# Fitting a helical minibinder to a GIY-YIG protein

The target is a bacterial GIY-YIG domain-containing protein, possibly one domain of a longer chain. Its site comprises the face of a helix, a short stretch of strand and nearby loops. The binder, an 80-residue miniprotein, meets this surface with its helices 1 and 2.

Target sequence: MYYIYMLRCKDGSLYTGYTNDVAARLAKHQAGEAAKYTRAKLPVELVYQEEFESKSEAMKREAAIKKLSKREKEELVK

Starting binder: QEEEEEEEEEARAIIRQASITFQIAARTIKRARAKGNIKKARATIKAVRKMVRNIRRILSKADPKYSRFFERLVRDFFSQ

Predicted structure:
Amino acid sequence: MYYIYMLRCKDGSLYTGYTNDVAARLAKHQAGEAAKYTRAKLPVELVYQEEFESKSEAMKREAAIKKLSKREKEELVK
Amino acid sequence: QEEEEEEEEEARAIIRQASITFQIAARTIKRARAKGNIKKARATIKAVRKMVRNIRRILSKADPKYSRFFERLVRDFFSQ
């Protein structure tokens, strides 16, 4: 199983990623070892996730989410 | 002072998000072990240890009460 996820950063911004292990990825973000963007804005909060059968589907969804406006992303995390 | 209140809020937020991460990790590890996926369980534990190390460093700069509370969370997670 693969997942897309969204993190609320300390500055209020949203980060989008994908993973096959949400717990490990989230812990890596909190450790400051996942991405430069989130490392500067810890702590992060998991606010959204979707499950997919394949990596390809998760990657397509991640790309689609990255094209959304901030308002559209905020609608997903309600 | 406003700056001290912000530092207290940051410490509480870090601990809150760590607690949530521990809960998600515990479920993931339990499911992985039930399926015989030992590599996944170990990878999750390794990532949690890295998070713990970073949070200890951050909280060392804050009121000691936060470190004491955080260590209780750590102890509870690893006693499972």

Nothing here is tested in an assay: all structures and effects on binding are a model's predictions. In each round, a script makes one change to the working design, meaning the best binder so far, and the variant is compared with that design.

## Helix 2 and the start of the target helix

Round 1. What does K40H, early in binder helix 2, do to predicted affinity?

Result: The change is predicted to be harmless but brings no gain, so K40 stays. Lysine rests against target D21, and histidine keeps that contact while adding a hydrogen bond. Elsewhere, binder Q17 loses touch with target V44, and binder T28 with target A23, which may offset the new bond.

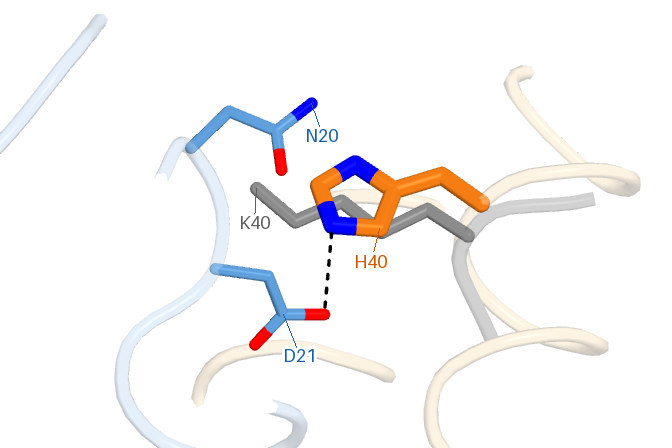
K40H beside target N20 and D21, with the old side chain in gray, the new one in orange and target residues in blue. Each close-up shows one of several predicted models, with close polar atoms joined by dashes; the text counts only contacts that most of the models share.

Round 2. How does A47I, farther along helix 2, fare?

Result: The predicted loss is large, and A47 is kept. Alanine lies against target A24, whereas the isoleucine variant cannot be placed reliably on the target. An alanine facing an alanine lets helices approach closely, so there is probably no room for a branched side chain.

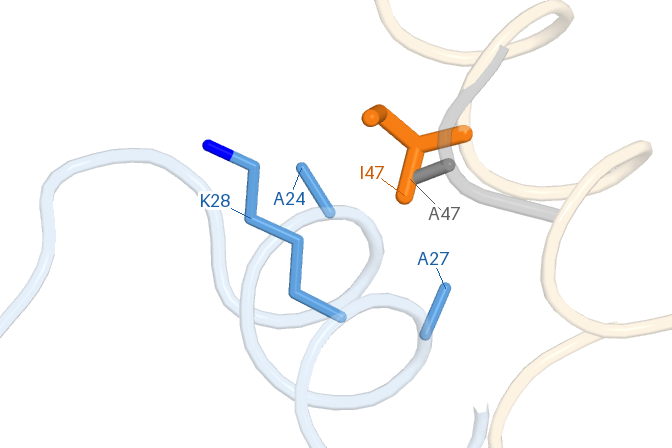
A47I with target A24, A27 and K28.

## The face of helix 1

Round 3. Q17N shortens an amide side chain in helix 1 by one carbon. What follows?

Result: Predicted affinity is lower, so Q17 remains. Glutamine lies along target P43, V44 and E45, where a loop runs into the strand. With asparagine, the bound arrangement is uncertain. Since the amide is preserved, reach seems to matter here.

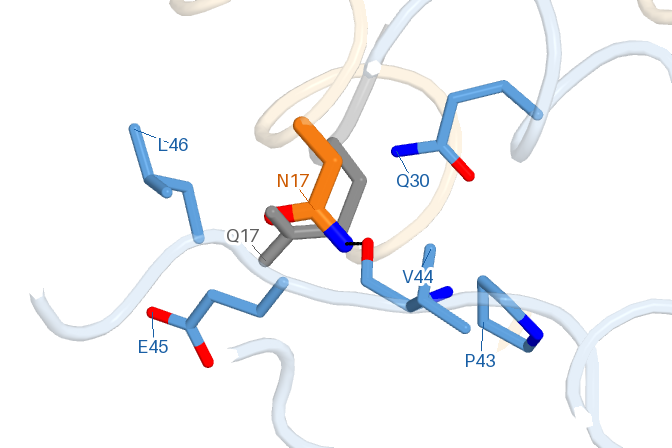
Q17N near target Q30 and the stretch from P43 to L46.

Round 4. What happens when E10L replaces an acidic residue of helix 1 with a nonpolar one?

Result: The predicted effect is positive, and E10L enters the working design. Glutamate forms a salt bridge with the target's own residue 10, the loop lysine K10. Leucine gives up the charge pairing but still touches that lysine. Exposed salt bridges often contribute little because water competes for both charges, and leucine may be a better partner for the lysine's hydrocarbon stem.

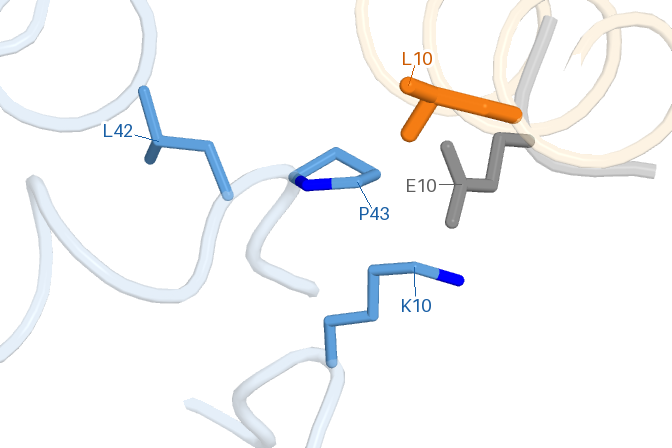
Binder change E10L with target K10, L42 and P43.

Round 5. I24F puts an aromatic ring later in helix 1. How does the prediction respond?

Result: Predicted affinity is much lower, and the change is dropped. Isoleucine touches target A23, while phenylalanine also reaches target L26 and L46. The added contacts do not explain the loss. The ring may fit only with strain, a reminder that touching more of the target need not improve a design.

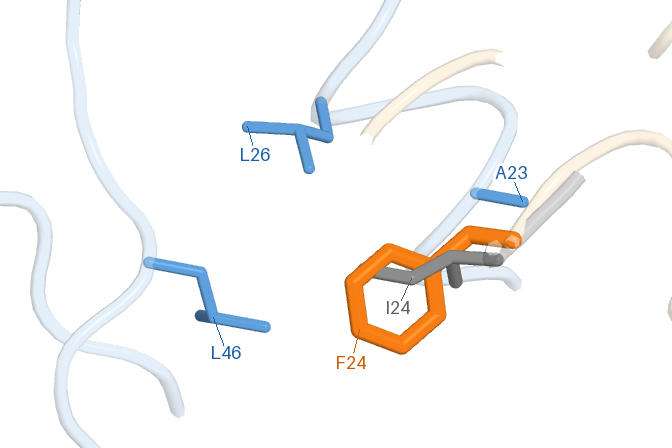
I24F with target A23, L26 and L46.

Round 6. What about I24L at the same position?

Result: This is a predicted gain, and the working design now carries L10 and L24. Leucine keeps isoleucine's contact with target A23 and extends to V22 at the start of the target helix. The two side chains are isomers, so shape is the likely reason: leucine branches farther from the backbone and may settle onto this nonpolar patch without the bulk of phenylalanine.

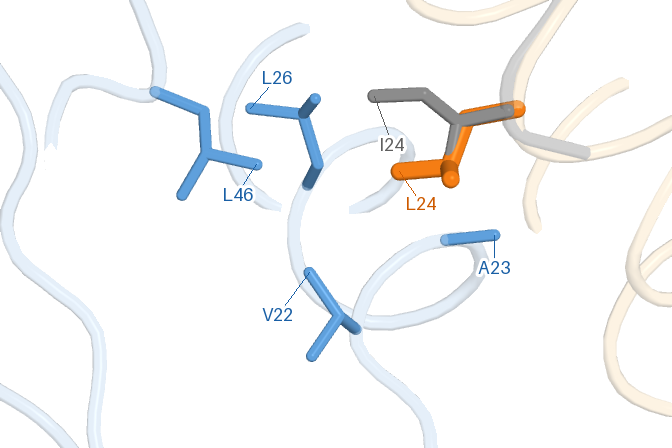
I24L with target V22, A23, L26 and L46.

Round 7. What is the effect of Q17R, which puts a long, positively charged side chain in helix 1?

Result: The predicted effect is strongly negative, and Q17 stays. Glutamine's fit along target P43, V44 and E45 gives way to a complex the model cannot settle on. Arginine might look like a partner for target E45, but the losses with both a shorter and a longer residue suggest that this spot suits glutamine's size.

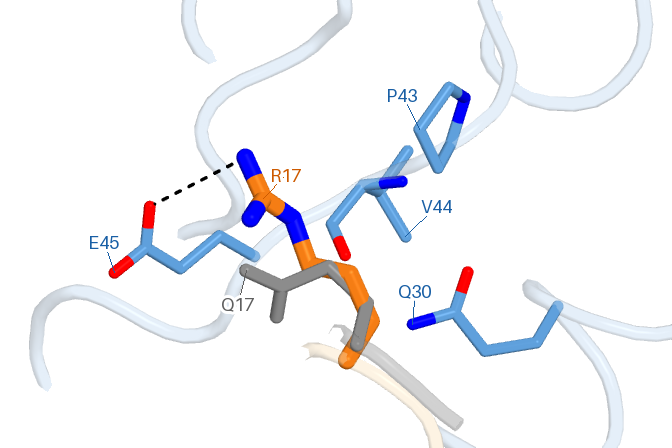
Q17R with target Q30, P43, V44 and E45.

Round 8. T21Y keeps a hydroxyl group in helix 1 but carries it on a ring. How does it compare?

Result: It is predicted to be very harmful, so T21 is retained. Threonine nestles against L26 and A27 on the target helix, and no dependable binding mode emerges with tyrosine. The ring is probably too large for the space between the helices.

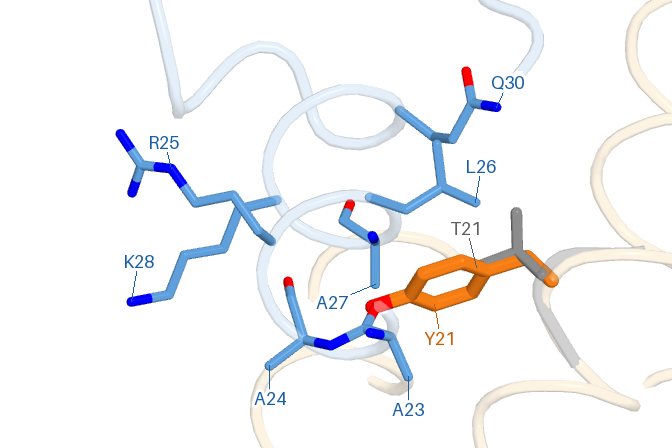
T21Y, overlaid on the earlier design's pose, with target residues including A23, L26, A27 and Q30.

## The end of the target helix and the flanks of helix 1

Round 9. What does M51E, which adds a negative charge to helix 2, do?

Result: Predicted affinity is far lower, and M51 remains. Methionine lies across target A27 and Q30, while the glutamate variant has no trustworthy placement. A slim, flexible, nonpolar chain plausibly suits this surface, and neither target residue offers a positive charge to balance a carboxylate.

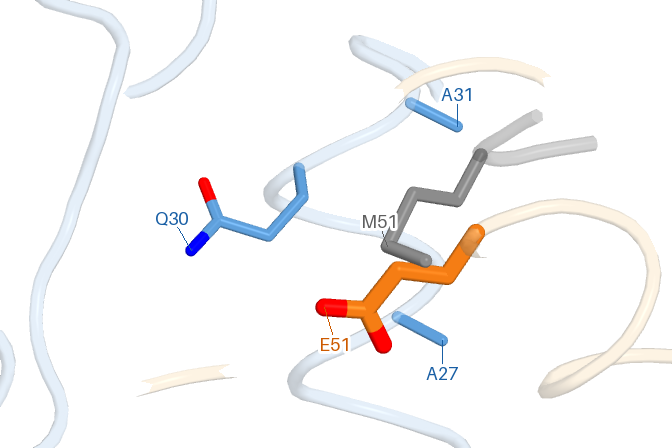
M51E with target A27, Q30 and A31.

Round 10. How does the design respond to A25W in helix 1?

Result: A large predicted loss leaves A25 in place. Alanine only grazes target A23, which might suggest a gap to fill, yet with tryptophan the model is unsure where the binder sits. The large ring may collide with the target or disturb the binder's own helices.

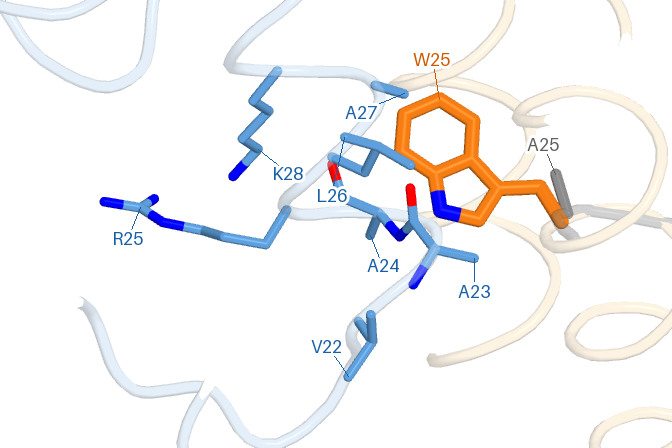
A25W, superimposed on the earlier design's pose, with target V22 through K28.

Round 11. N54L exchanges an amide in helix 2 for a hydrocarbon of similar size. What is the outcome?

Result: The change is predicted to be very harmful, and N54 is kept. Asparagine hydrogen-bonds to the backbone of target Q30 and touches A31. Leucine still touches A31 but cannot make the bond, and binder M51 trades its contact with target A27 for one with A31. The hydrogen bond probably helps hold helix 2 in register.

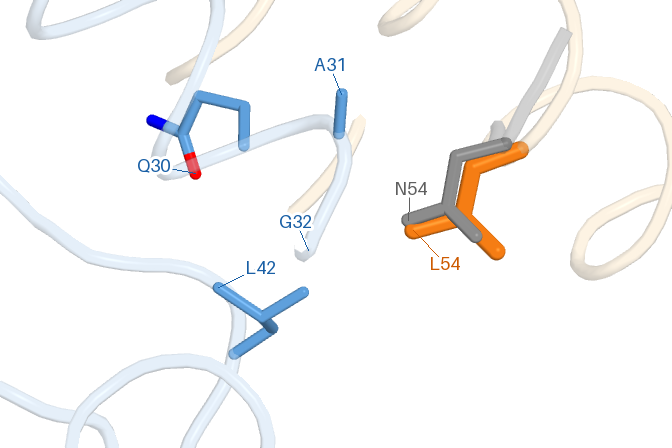
N54L with target Q30, A31, G32 and L42.

Round 12. What comes of removing a methyl group from helix 1 with A13G?

Result: The predicted effect is strongly negative, so A13 stays. Alanine makes only glancing contact with target P43, yet the glycine variant's position on the target is unresolved. So slight a contact hardly explains the loss. Glycine's flexibility tends to destabilize helices, and here it may loosen the stretch carrying binder I14 and Q17.

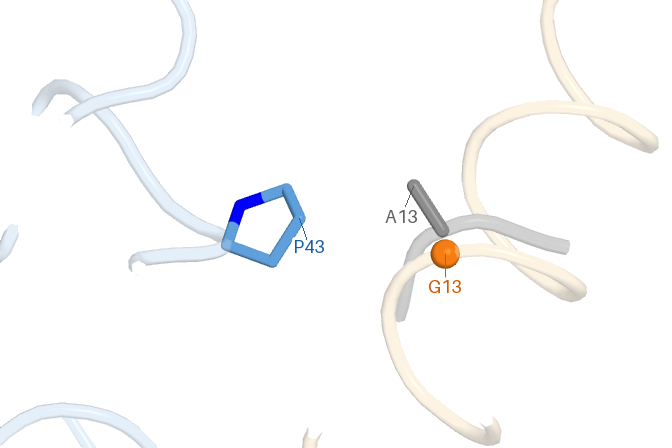
A13G beside target P43.

## The target's loops and their surroundings

Round 13. K50A trims a lysine in helix 2 to a methyl group. Where does that leave predicted affinity?

Result: It is much higher, and K50A joins E10L and I24L in the working design. Lysine lies against target E33 and forms a salt bridge with it, whereas alanine merely brushes target A31 and E33. The contacts alone do not account for the gain. Alanine favors helix formation, and immobilizing a lysine and stripping away its water may cost more than the bridge returns.

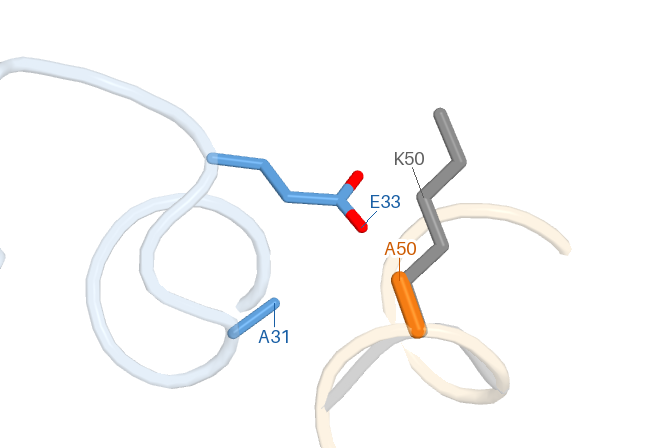
K50A with target A31 and E33.

Round 14. What does I14M, a switch to an unbranched side chain in helix 1, bring?

Result: The predicted effect is neutral, and I14 is retained. Isoleucine sits against target P43, and methionine reaches both P43 and L42. This loop seems to accept either nonpolar shape, with the wider contact perhaps offset by the cost of ordering a more flexible chain.

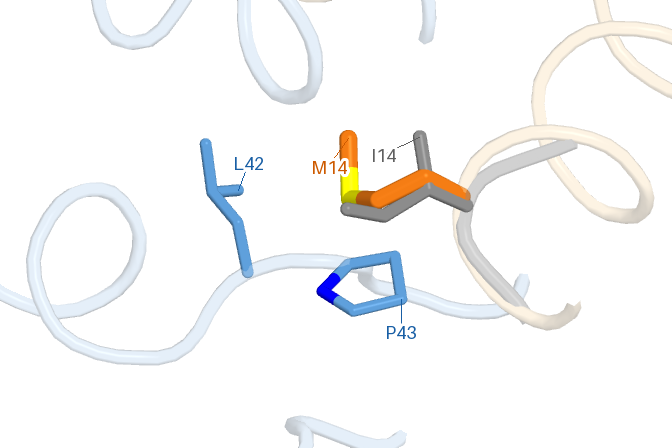
I14M with target L42 and P43.

Round 15. How does I55F, late in helix 2, compare with the working design?

Result: Predicted affinity is about the same, so I55 stays. Isoleucine has no consistent contact with the target, while phenylalanine reaches target Q30. There appears to be room for a ring here, but resting it against a polar residue may add little.

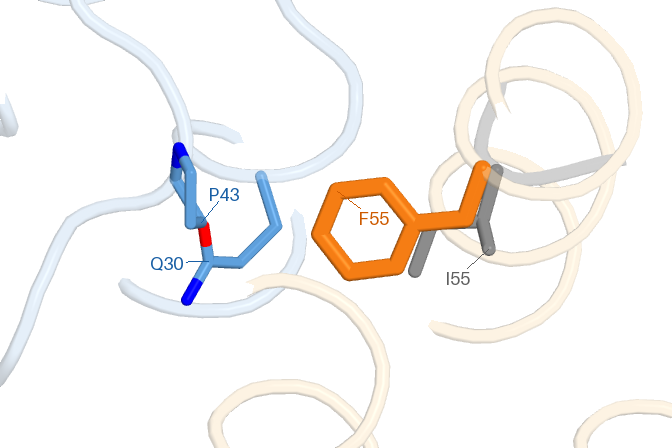
I55F with target Q30 and P43.

Round 16. M51Q places an uncharged amide of about methionine's length in helix 2. What happens?

Result: The predicted loss is large, and M51 is kept. Methionine covers target A27 and Q30, but glutamine yields no reliable complex. Glutamate's charge therefore seems not to be the whole explanation for round 9. Both replacements are polar, which points to a need for nonpolar contact here.

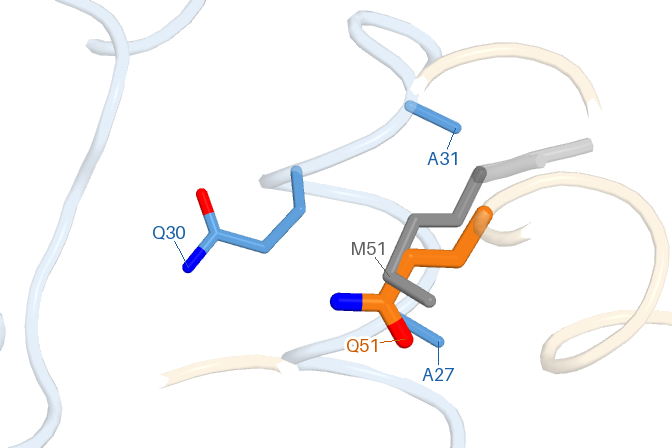
M51Q with target A27, Q30 and A31.

Round 17. What is the effect of E7A, in the acidic run that opens helix 1?

Result: It is predicted to be harmless, with no benefit, and is not carried forward. Neither glutamate nor alanine makes lasting contact with the target, so this position probably lies outside the interface.

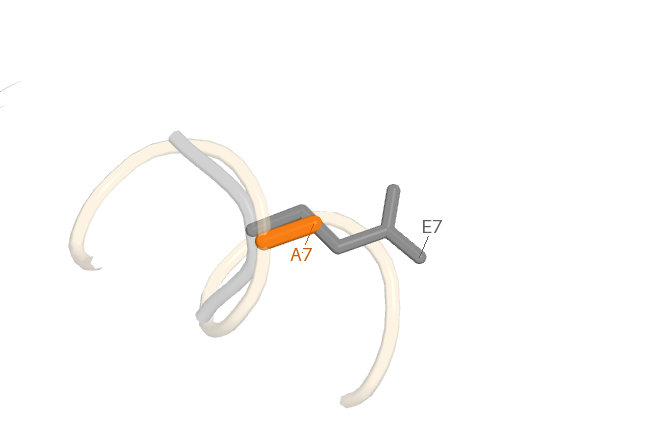
E7A, with no target residue near enough to be drawn.

Round 18. How does M51F, which gives this helix 2 position an aromatic side chain, fare?

Result: Predicted affinity is far lower, and M51 again remains. In place of methionine's fit against target A27 and Q30, the model finds no convincing arrangement. Taken with glutamate and glutamine, this suggests that the side chain must be slender and flexible as well as nonpolar.

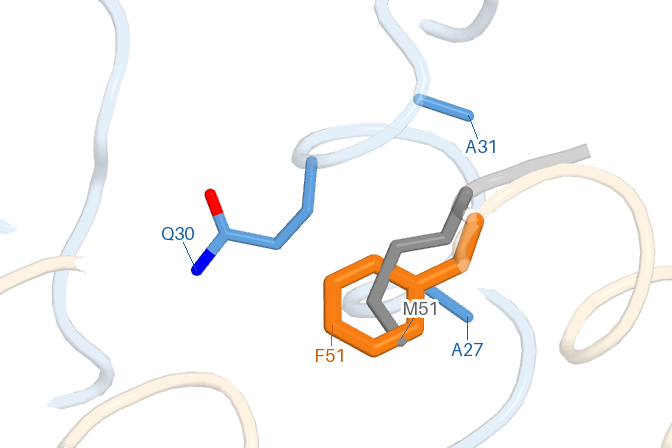
M51F with target A27, Q30 and A31.

## The whole interface

The best design overall carries E10L, I24L and K50A. Its predicted gain over the starting binder is large, and its interface is modelled with confidence.

Final binder: QEEEEEEEELARAIIRQASITFQLAARTIKRARAKGNIKKARATIKAVRAMVRNIRRILSKADPKYSRFFERLVRDFFSQ

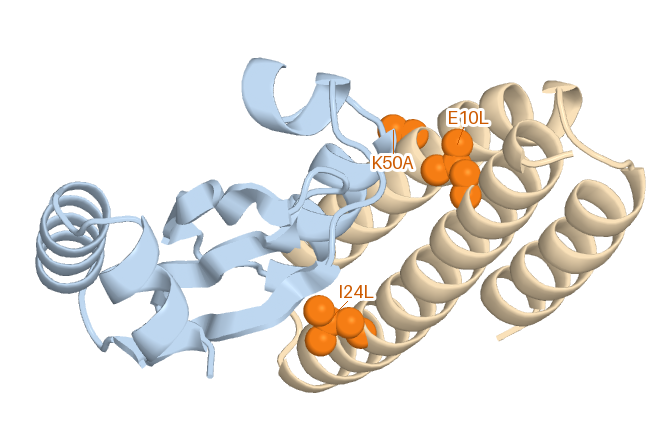
The final complex, with the target in pale blue, the binder in pale orange and side chains that differ from the start as orange spheres.

Along the target helix, the predictions favor closely fitted side chains of modest size. Binder T21 meets target L26 and A27, and binder A47 meets target A24 and K28, where small residues appear necessary. Leucine is the preferred option tried at position 24, against target V22 and A23, as is methionine at 51, against target A27 and Q30. Hydrogen bonds flank this patch, from binder N54 to the backbone of target Q30 and from binder T44 to target D21. Binder T28 also touches target A23, though neither T28 nor T44 is varied. Beside target D21, position 40 accepts lysine or histidine.

Toward the strand and loops, the predictions favor glutamine at 17 along target P43 to E45, a nonpolar residue at 14 against target P43, and helix-supporting alanine at 13. Leucine at 10 and alanine at 50 are preferred over the residues that form salt bridges with target K10 and E33.

The changes to avoid, on these predictions, are added bulk at 21, 25 and 47, phenylalanine at 24 or 51, polar residues at 51, a shorter or longer side chain at 17, glycine at 13, and loss of the hydrogen bond at 54.